Q: How does a small helical protein hold on to a surface where exposed hydrophobic side chains lie among charged groups and open backbone edges? That is the problem at this site on a DUF1854 domain-containing protein from Nitrosomonadaceae.

The target sequence is: MNMTINYQLTRNSYGKLVLMNQSGMMHEGVMPIRAFPITDPNHGIALIDSQGHELVWINQLDDLPPHYRELIESELAHREFMPEIKRVLKISSFITPNTWEVETDRGETAFILKGEEDIRHLSATSLIITDNHGIHFLIQDRLALDRQSRKLLDHFL

The starting minibinder, of 65 residues, is: MNPFSAENLRELYARLAEREKDDEKKRKIALDILSALEEKFPPDIEEISEEELIRFQYEFAKSQR

In silico complex, binder last:
Amino acid sequence: MNMTINYQLTRNSYGKLVLMNQSGMMHEGVMPIRAFPITDPNHGIALIDSQGHELVWINQLDDLPPHYRELIESELAHREFMPEIKRVLKISSFITPNTWEVETDRGETAFILKGEEDIRHLSATSLIITDNHGIHFLIQDRLALDRQSRKLLDHFL
Amino acid sequence: MNPFSAENLRELYARLAEREKDDEKKRKIALDILSALEEKFPPDIEEISEEELIRFQYEFAKSQR
Repeated sequence: MNMTINYQLTRNSYGKLVLMNQSGMMHEGVMPIRAFPITDPNHGIALIDSQGHELVWINQLDDLPPHYRELIESELAHREFMPEIKRVLKISSFITPNTWEVETDRGETAFILKGEEDIRHLSATSLIITDNHGIHFLIQDRLALDRQSRKLLDHFL
Repeated sequence: MNPFSAENLRELYARLAEREKDDEKKRKIALDILSALEEKFPPDIEEISEEELIRFQYEFAKSQR
């Protein structure tokens, strides 16, 4: 069973998770990872630093104090939500910041692109576009998109 | 982007397999994840971007359905 927590977990003004350990060392940009995201999502959560080192192991998420659980669940939901863009419907301007209207596997939505540096190539045909809230939108194969989507994307690529 | 050390991530999943040594199903899942990680990011790849890790986890979860 979970007991007394020997670290402090907060969110800074930039929205990053921050962990302070028992010796007072602060780690910014802490990332939670589920060990079993499909079969047992609340069992085995690692909190890792920006280099992938394990800082904390949580056996059962439900055993944490509610505030810590909510911080971790919010970050997991944010990172695990990766809508796949099926169509680009509209882009408000070719100058960033702009608003993209897209059809995704999670429905139609709109997001703000702050700058072109937030469009990342994962491969020759795959892209991740990160919005102003840090949500990652996946284009799995830009060459398989419809003609309108490809034409809109070409202005930024 | 904050690249992750591929070695650290492999060690994480290896430790997970050891933690679950008494639950054969969970241990096998942990070893399967480690094997898939090693296939996608072989030893000569030392760094993995956050986006690459998120996509790896997404693709692995899809393959388990």

A: It has to cover the nonpolar patches while leaving the polar groups a partner or access to water. Every structure and outcome here is a computational prediction, unconfirmed by experiment. Substitutions are always in the binder, and each design is compared with the working design, the best one so far.

Q: What does p.Lys26Ile do in the second helix?

A: Predicted binding is reduced. Lys26 forms a salt bridge with target Asp40 and lies against target Phe36 and His43, whereas the isoleucine design has no reliable bound arrangement. A branched, nonpolar side chain probably suits this partly polar spot poorly.

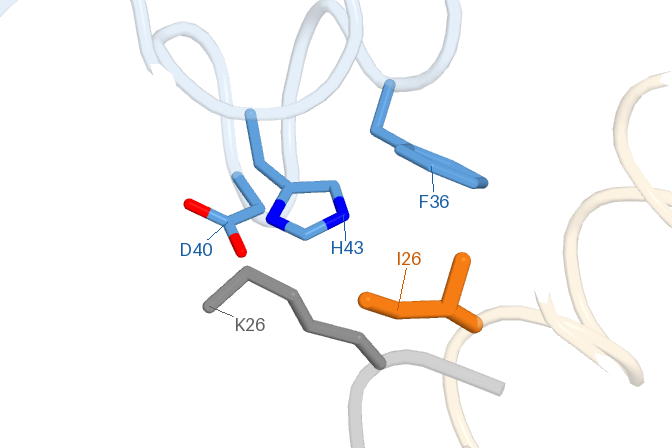
The site of p.Lys26Ile by target Phe36, Asp40 and His43, with the old side chain gray, the new one orange and target residues blue. Dashes in these pictures mark polar contacts in a single prediction; the text goes by what most predictions agree on, which may be fewer bonds.

Q: And p.Met1Ser + p.Phe4Leu + p.Asn8Thr + p.Lys26Gln?

A: Predicted binding is essentially unchanged. Leu4 keeps target Met31 but trades target Ile48 and Gly52 for Ile33, and Thr8 loses a hydrogen bond to the target Gln51 backbone. Ser1 and Gln26 only graze the target. New contacts from binder Tyr13 and Ile33 may compensate, and the Lys26 salt bridge appears dispensable in this combination. The start remains the working design.

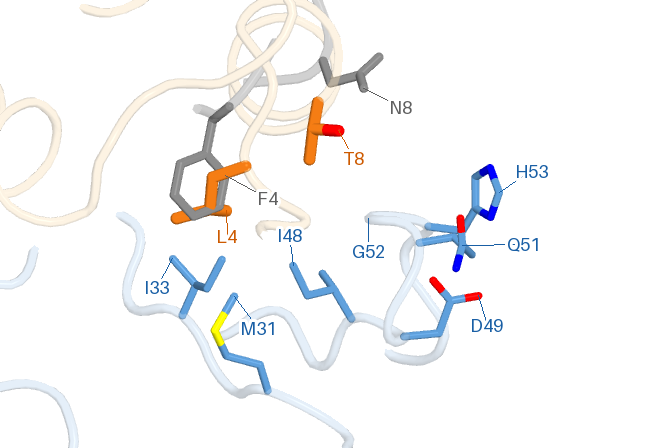
Substitutions p.Phe4Leu + p.Asn8Thr near target Met31, Ile33, Ile48 and Gln51.

Q: What about p.Glu20Arg, in the first helix?

A: It is predicted to weaken binding. Glu20 rests on target Phe36 and hydrogen-bonds to target His43; with arginine, the binder cannot be placed with confidence. The reversed charge or extra length may be responsible.

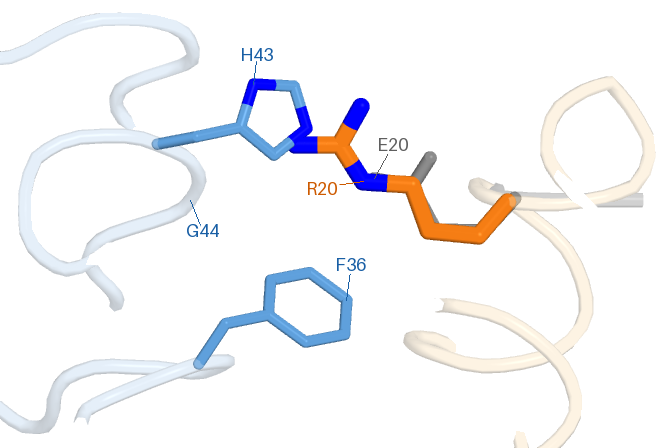
Substitution p.Glu20Arg, overlaid on the earlier pose, with target Phe36, His43 and Gly44.

Q: And p.Glu20Tyr at the same position?

A: Predicted binding is improved, and this becomes the working design. Tyr20 gives up the hydrogen bond to target His43 but touches target Trp57 as well as Phe36. A ring plausibly fits this aromatic pair better than either charged side chain does.

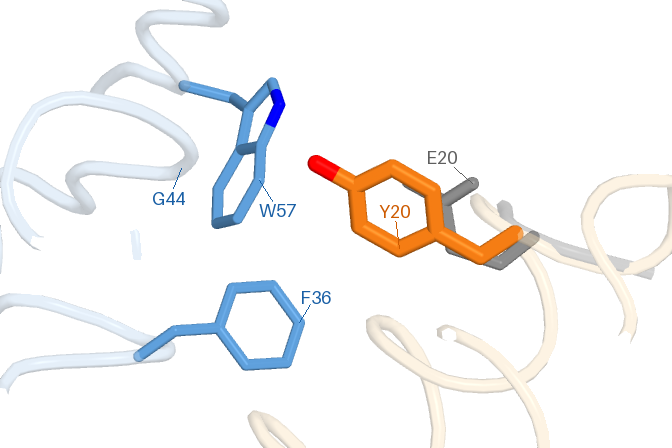
Substitution p.Glu20Tyr with target Phe36, Gly44 and Trp57.

Q: How does p.Glu51Trp fare in the third helix?

A: It brings a predicted loss. Glu51 has no persistent contact in the working design, while Trp51 reaches target Arg120, Ile128 and His136. Those added contacts do not explain the result, though an acid may be the better neighbor for the target's arginine.

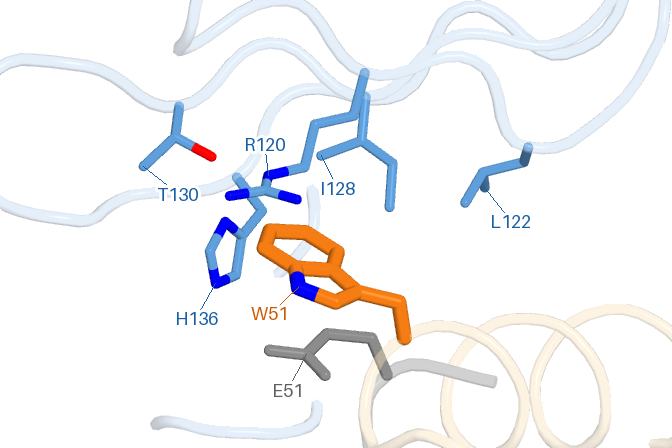
Substitution p.Glu51Trp beside target Arg120, Ile128 and His136.

Q: What follows from p.Met1Tyr + p.Leu9Trp + p.Arg55Asn + p.Ala61Met?

A: Predicted binding is greatly reduced, and no dependable complex emerges. Of the replaced residues, only Ala61 has a steady contact, with target Ile38. Added bulk could disturb the interface or the binder's own fold, but no single substitution can be blamed.

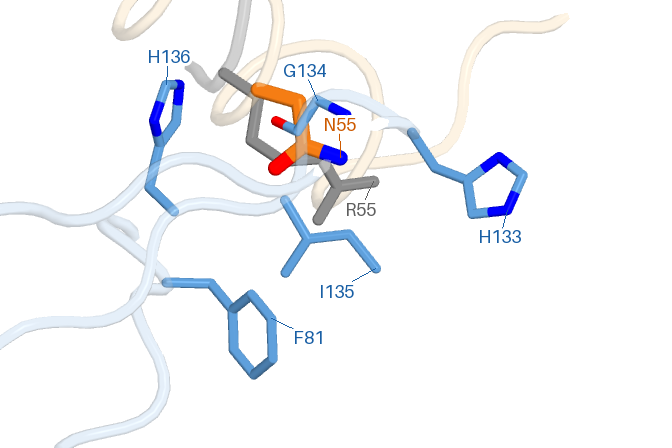
Substitution p.Arg55Asn, overlaid on the earlier pose, with target Phe81, His133 and His136.

Q: What about p.Leu16Ile, in the first helix?

A: The predicted gain is large, and the substitution is carried forward. Leu16 touches target Ala35, Phe36 and Trp57, while Ile16 keeps just the alanine and tryptophan. Branching nearer the backbone might let the helix sit better, but the contacts alone do not account for so large an effect.

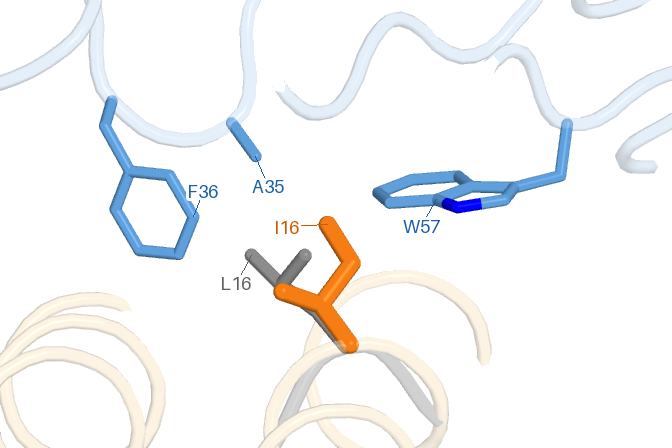
Substitution p.Leu16Ile among target Ala35, Phe36 and Trp57.

Q: And p.Arg19Val + p.Glu59His?

A: The pair is predicted to be strongly deleterious. Arg19 makes a salt bridge with target Glu54 and leans on target Trp57, while Glu59 meets target Leu122. The new design has no trustworthy placement. Valine lacks arginine's charge and reach, which is a plausible cause, although His59 may contribute.

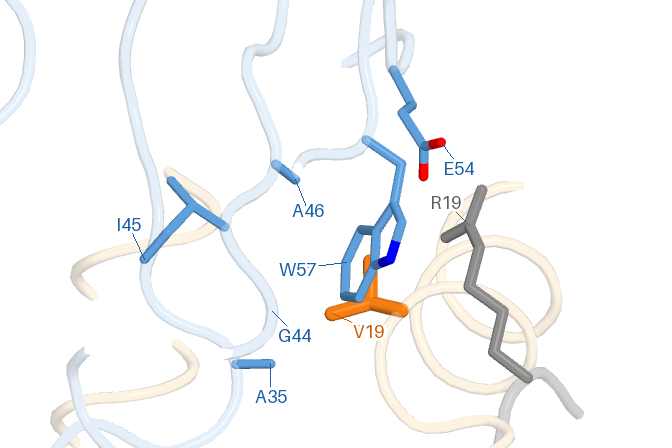
Substitution p.Arg19Val, overlaid on the earlier pose, with target Glu54 and Trp57.

Q: What happens with p.Ile33Gln + p.Arg55Tyr?

A: Together they are predicted to strengthen binding, and both enter the working design. Binder position 33 only brushes target Ala35 either way. In the third helix, Arg55 sits close to the similarly charged target Arg120; Tyr55 removes that pairing, keeps target Leu122 and adds Leu138. Less repulsion and more nonpolar contact seem likely reasons, though neither substitution appears alone.

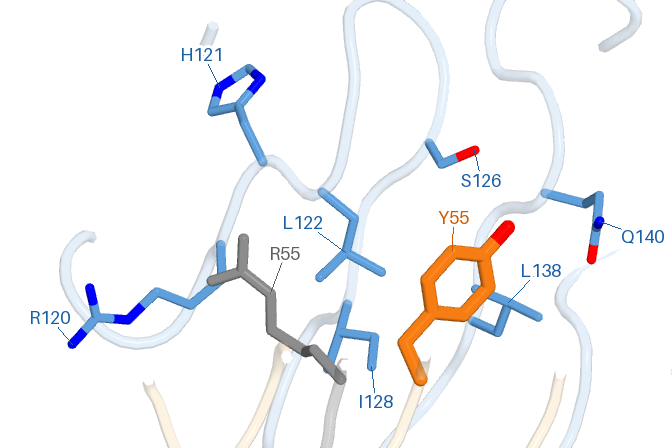
Substitution p.Arg55Tyr near target Arg120, Leu122 and Leu138.

Q: And p.Met1Ser + p.Pro3Arg + p.Ile16Met + p.Leu53Phe?

A: This set is predicted to be beneficial, and all four are kept. Phe53 settles against target Met31 and Ile33, which Leu53 hardly reaches, and Met16 retains target Ala35 and Trp57. Ser1 has no stable contact, but neighboring Asn2 gains a hydrogen bond to the target Gly29 backbone. Arg3 brings a like charge near target Arg120, so the members need not all help.

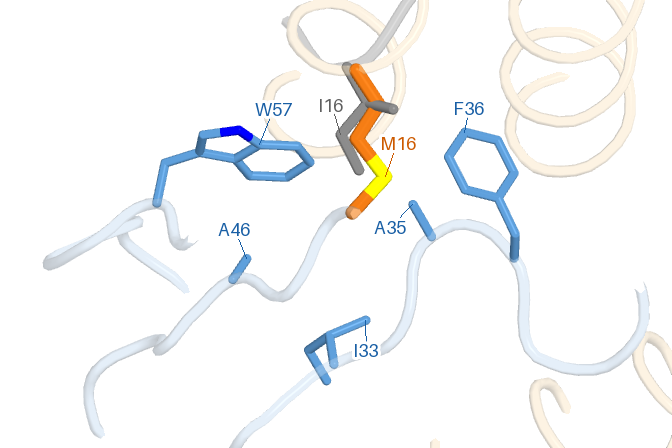
Substitution p.Ile16Met with target Ala35, Phe36 and Trp57.

Q: What is the effect of p.Ser5Tyr + p.Ile29Val + p.Gln33Tyr + p.Tyr58Ala?

A: Predicted binding is reduced. Tyr5 preserves the backbone hydrogen bond with target Gln51, but Val29 loses target Thr39. Tyr33 touches target Pro37 in place of the hydrogen bond that Gln33 now makes to the target Ala35 backbone. Ala58 gives up the tyrosine's contacts with target Met82 and Leu138. Several of these losses could contribute.

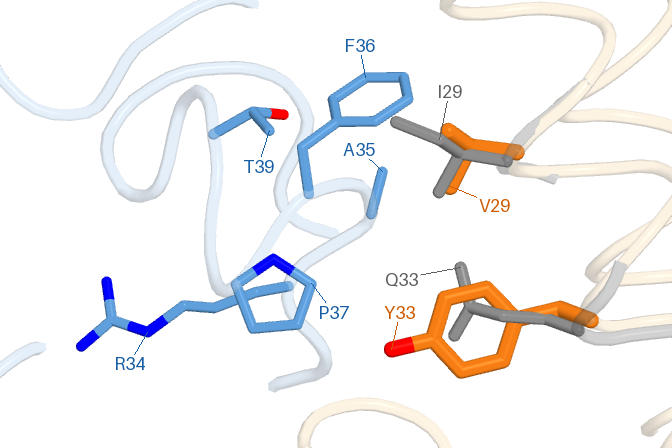
Substitutions p.Ile29Val + p.Gln33Tyr along target Ala35, Phe36, Pro37 and Thr39.

Q: How about p.Gln57Met, in the third helix?

A: It is predicted to be neutral, so the working design stands. Gln57 skims target Met31 and Ile33, and methionine makes firmer contact with the latter. Extra contact here apparently adds little, perhaps because binder Phe53 already covers the patch.

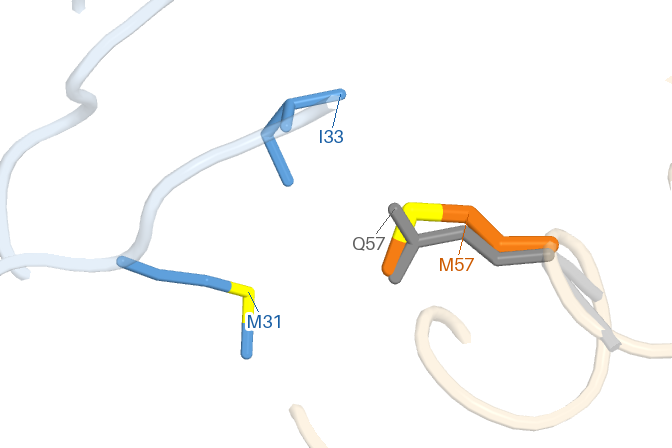
Substitution p.Gln57Met beside target Met31 and Ile33.

Q: And p.Asn8Phe, in the first helix?

A: Predicted binding is about the same, and Asn8 stays. Its hydrogen bonds to target His53 and the target Gln51 backbone give way to a ring lying along target Gln51, Gly52 and His53. The ring's contact may roughly repay the lost bonds.

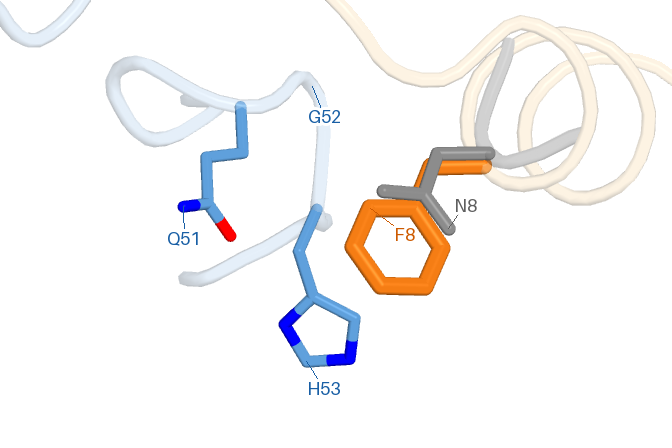
Substitution p.Asn8Phe against target Gln51, Gly52 and His53.

Q: What does p.Ile29Val do by itself?

A: There is no clear predicted gain or loss, and Ile29 is retained. The shorter valine loses target Thr39 but still meets target Phe36. This suggests that the earlier loss involving Val29 owes more to the accompanying substitutions.

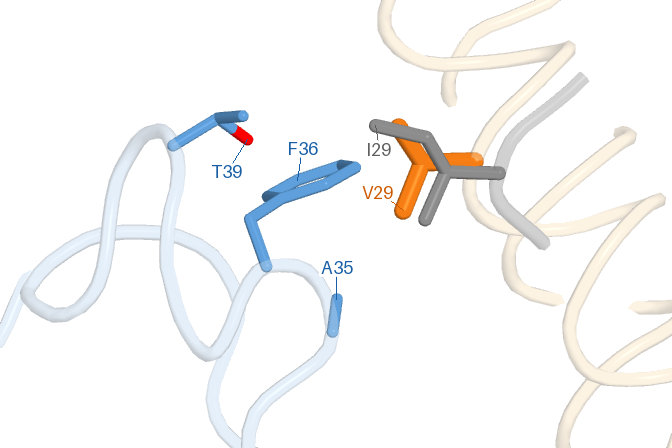
Substitution p.Ile29Val with target Ala35, Phe36 and Thr39.

Q: What about p.Ser49Gln + p.Gln57Asn?

A: Predicted binding is effectively unchanged, and neither is adopted. Before and after, position 49 only grazes target Arg120, as position 57 does target Met31 and Ile33. Both seem peripheral enough to accept another polar side chain.

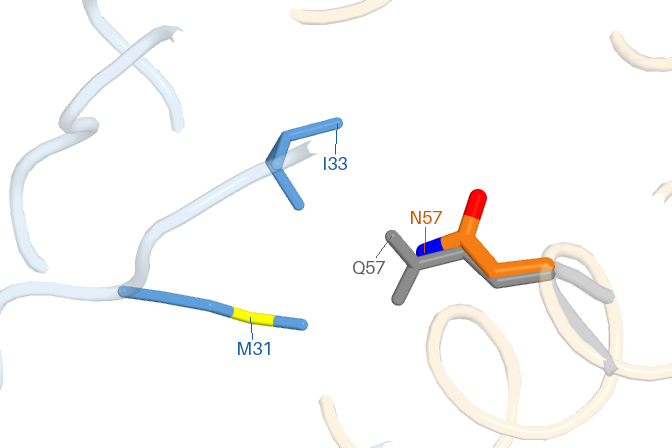
Substitution p.Gln57Asn near target Met31 and Ile33.

Q: And p.Ser5Leu + p.Tyr58Val?

A: These are predicted to weaken binding. Leu5 keeps the bond to target Gln51, which uses only backbone atoms. Val58 still touches target Met82 but no longer reaches target Leu138, making the missing ring the likelier cause, though it is not isolated.

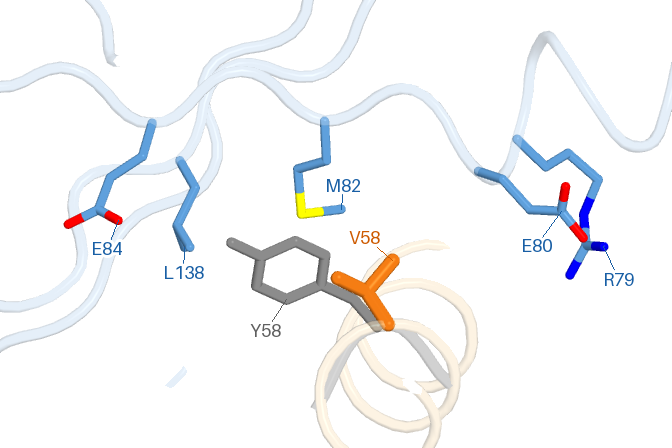
Substitution p.Tyr58Val with target Met82 and Leu138.

Q: How does p.Glu52Gln + p.Gln57Leu + p.Tyr58Ile + p.Ala61Val compare?

A: These third-helix changes give a predicted loss. Position 52 stays marginal, Leu57 meets target Ile33, and Val61 keeps target Pro37 and Ile38. Ile58 holds target Met82 but loses Leu138. Alanine, valine and isoleucine at position 58 thus all accompany losses, hinting that spanning both target residues matters, although each comes with other substitutions.

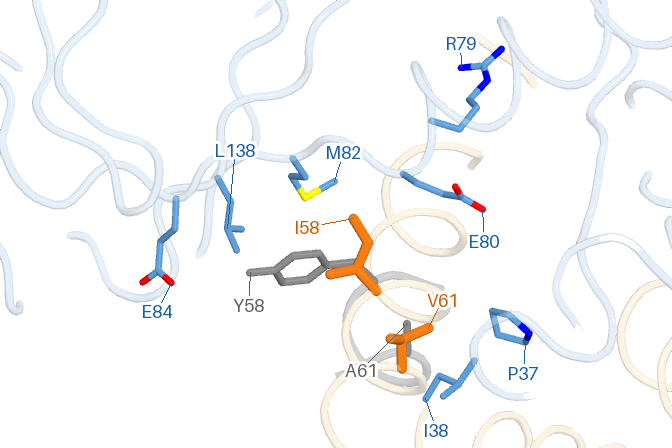
Substitutions p.Tyr58Ile + p.Ala61Val near target Pro37, Ile38, Met82 and Leu138.

Q: What about p.Arg19Lys?

A: The exchange is predicted to be neutral, and Arg19 stays. Lysine preserves both the salt bridge with target Glu54 and the contact with target Trp57. Set beside the valine-containing design, this suggests that a long, positive side chain is what counts.

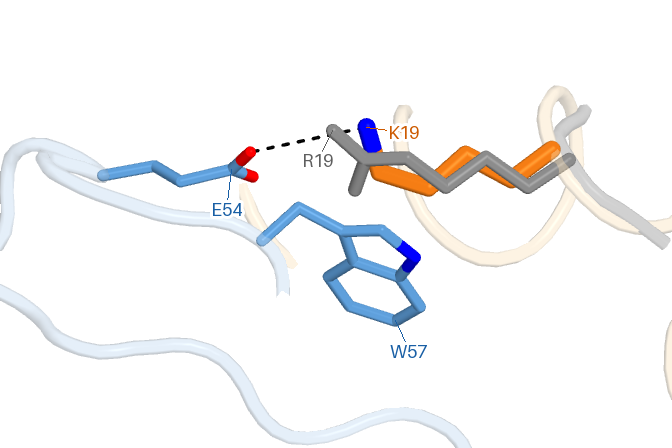
Substitution p.Arg19Lys beside target Glu54 and Trp57.

Q: And p.Phe4Trp + p.Ile29Trp?

A: The combination is predicted to be deleterious. Trp4 keeps the phenylalanine's partners and adds a hydrogen bond to the target Asp49 backbone. Trp29 bonds to the target Ala35 backbone and trades target Thr39 for Ile38. Elsewhere, binder Phe53 loses target Met31 and binder Ala61 loses target Pro37, so the larger rings may displace the third helix.

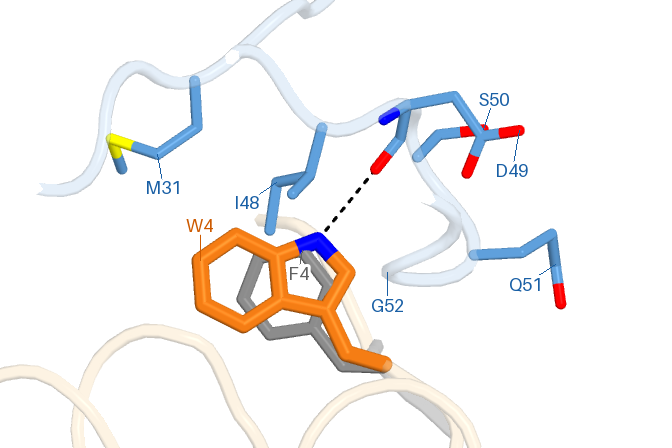
Substitution p.Phe4Trp among target Met31, Ile48, Asp49 and Gly52.

Q: Which design ranks highest overall?

A: It is the working design carrying p.Met1Ser + p.Pro3Arg + p.Leu16Met + p.Glu20Tyr + p.Ile33Gln + p.Leu53Phe + p.Arg55Tyr. Its predicted binding is greatly improved over the start, and its interface is modelled with confidence.

Its sequence is: SNRFSAENLRELYARMAERYKDDEKKRKIALDQLSALEEKFPPDIEEISEEEFIYFQYEFAKSQR

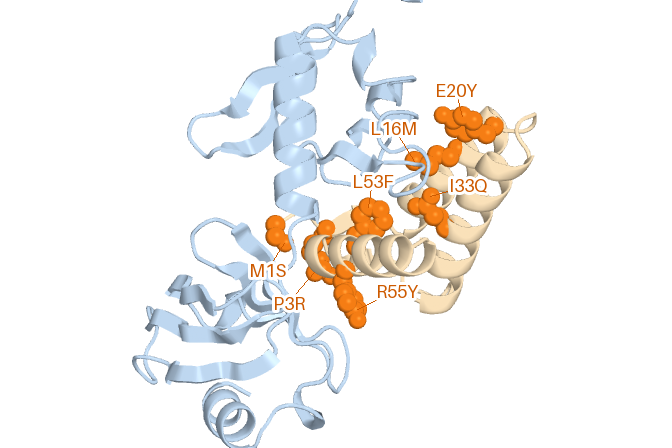
The whole complex, with the target pale blue, the binder pale orange and side chains that differ from the start as orange spheres.

Q: What does this target want from a binder?

A: The predictions favor well-fitted hydrophobic side chains around target Ala35, Phe36 and Trp57. The clearest evidence is for tyrosine at binder position 20 and isoleucine over leucine at 16, where methionine also serves within a favorable combination. Nearby, they favor arginine or lysine at 19 to pair with target Glu54, and lysine over isoleucine at 26, facing target Asp40.

In the third helix they favor aromatic rings, although that evidence comes from combined substitutions: Phe53 on target Met31 and Ile33, Tyr55 on target Leu122 and Leu138, and Tyr58 across target Met82 and Leu138. Near the binder's amino terminus, Phe4 covers target Met31 and Ile48, and the backbone of position 5 pairs with target Gln51. Binder positions 8, 49 and 57 tolerate the changes examined, and 29 accepts valine.

The predictions disfavor arginine at 20, tryptophan at 51, tryptophans at 4 and 29 together, and the combinations that put valine at 19 or a smaller side chain at 58. Added contacts alone do not ensure a predicted gain, so each side chain should match the shape and charge of the patch it faces.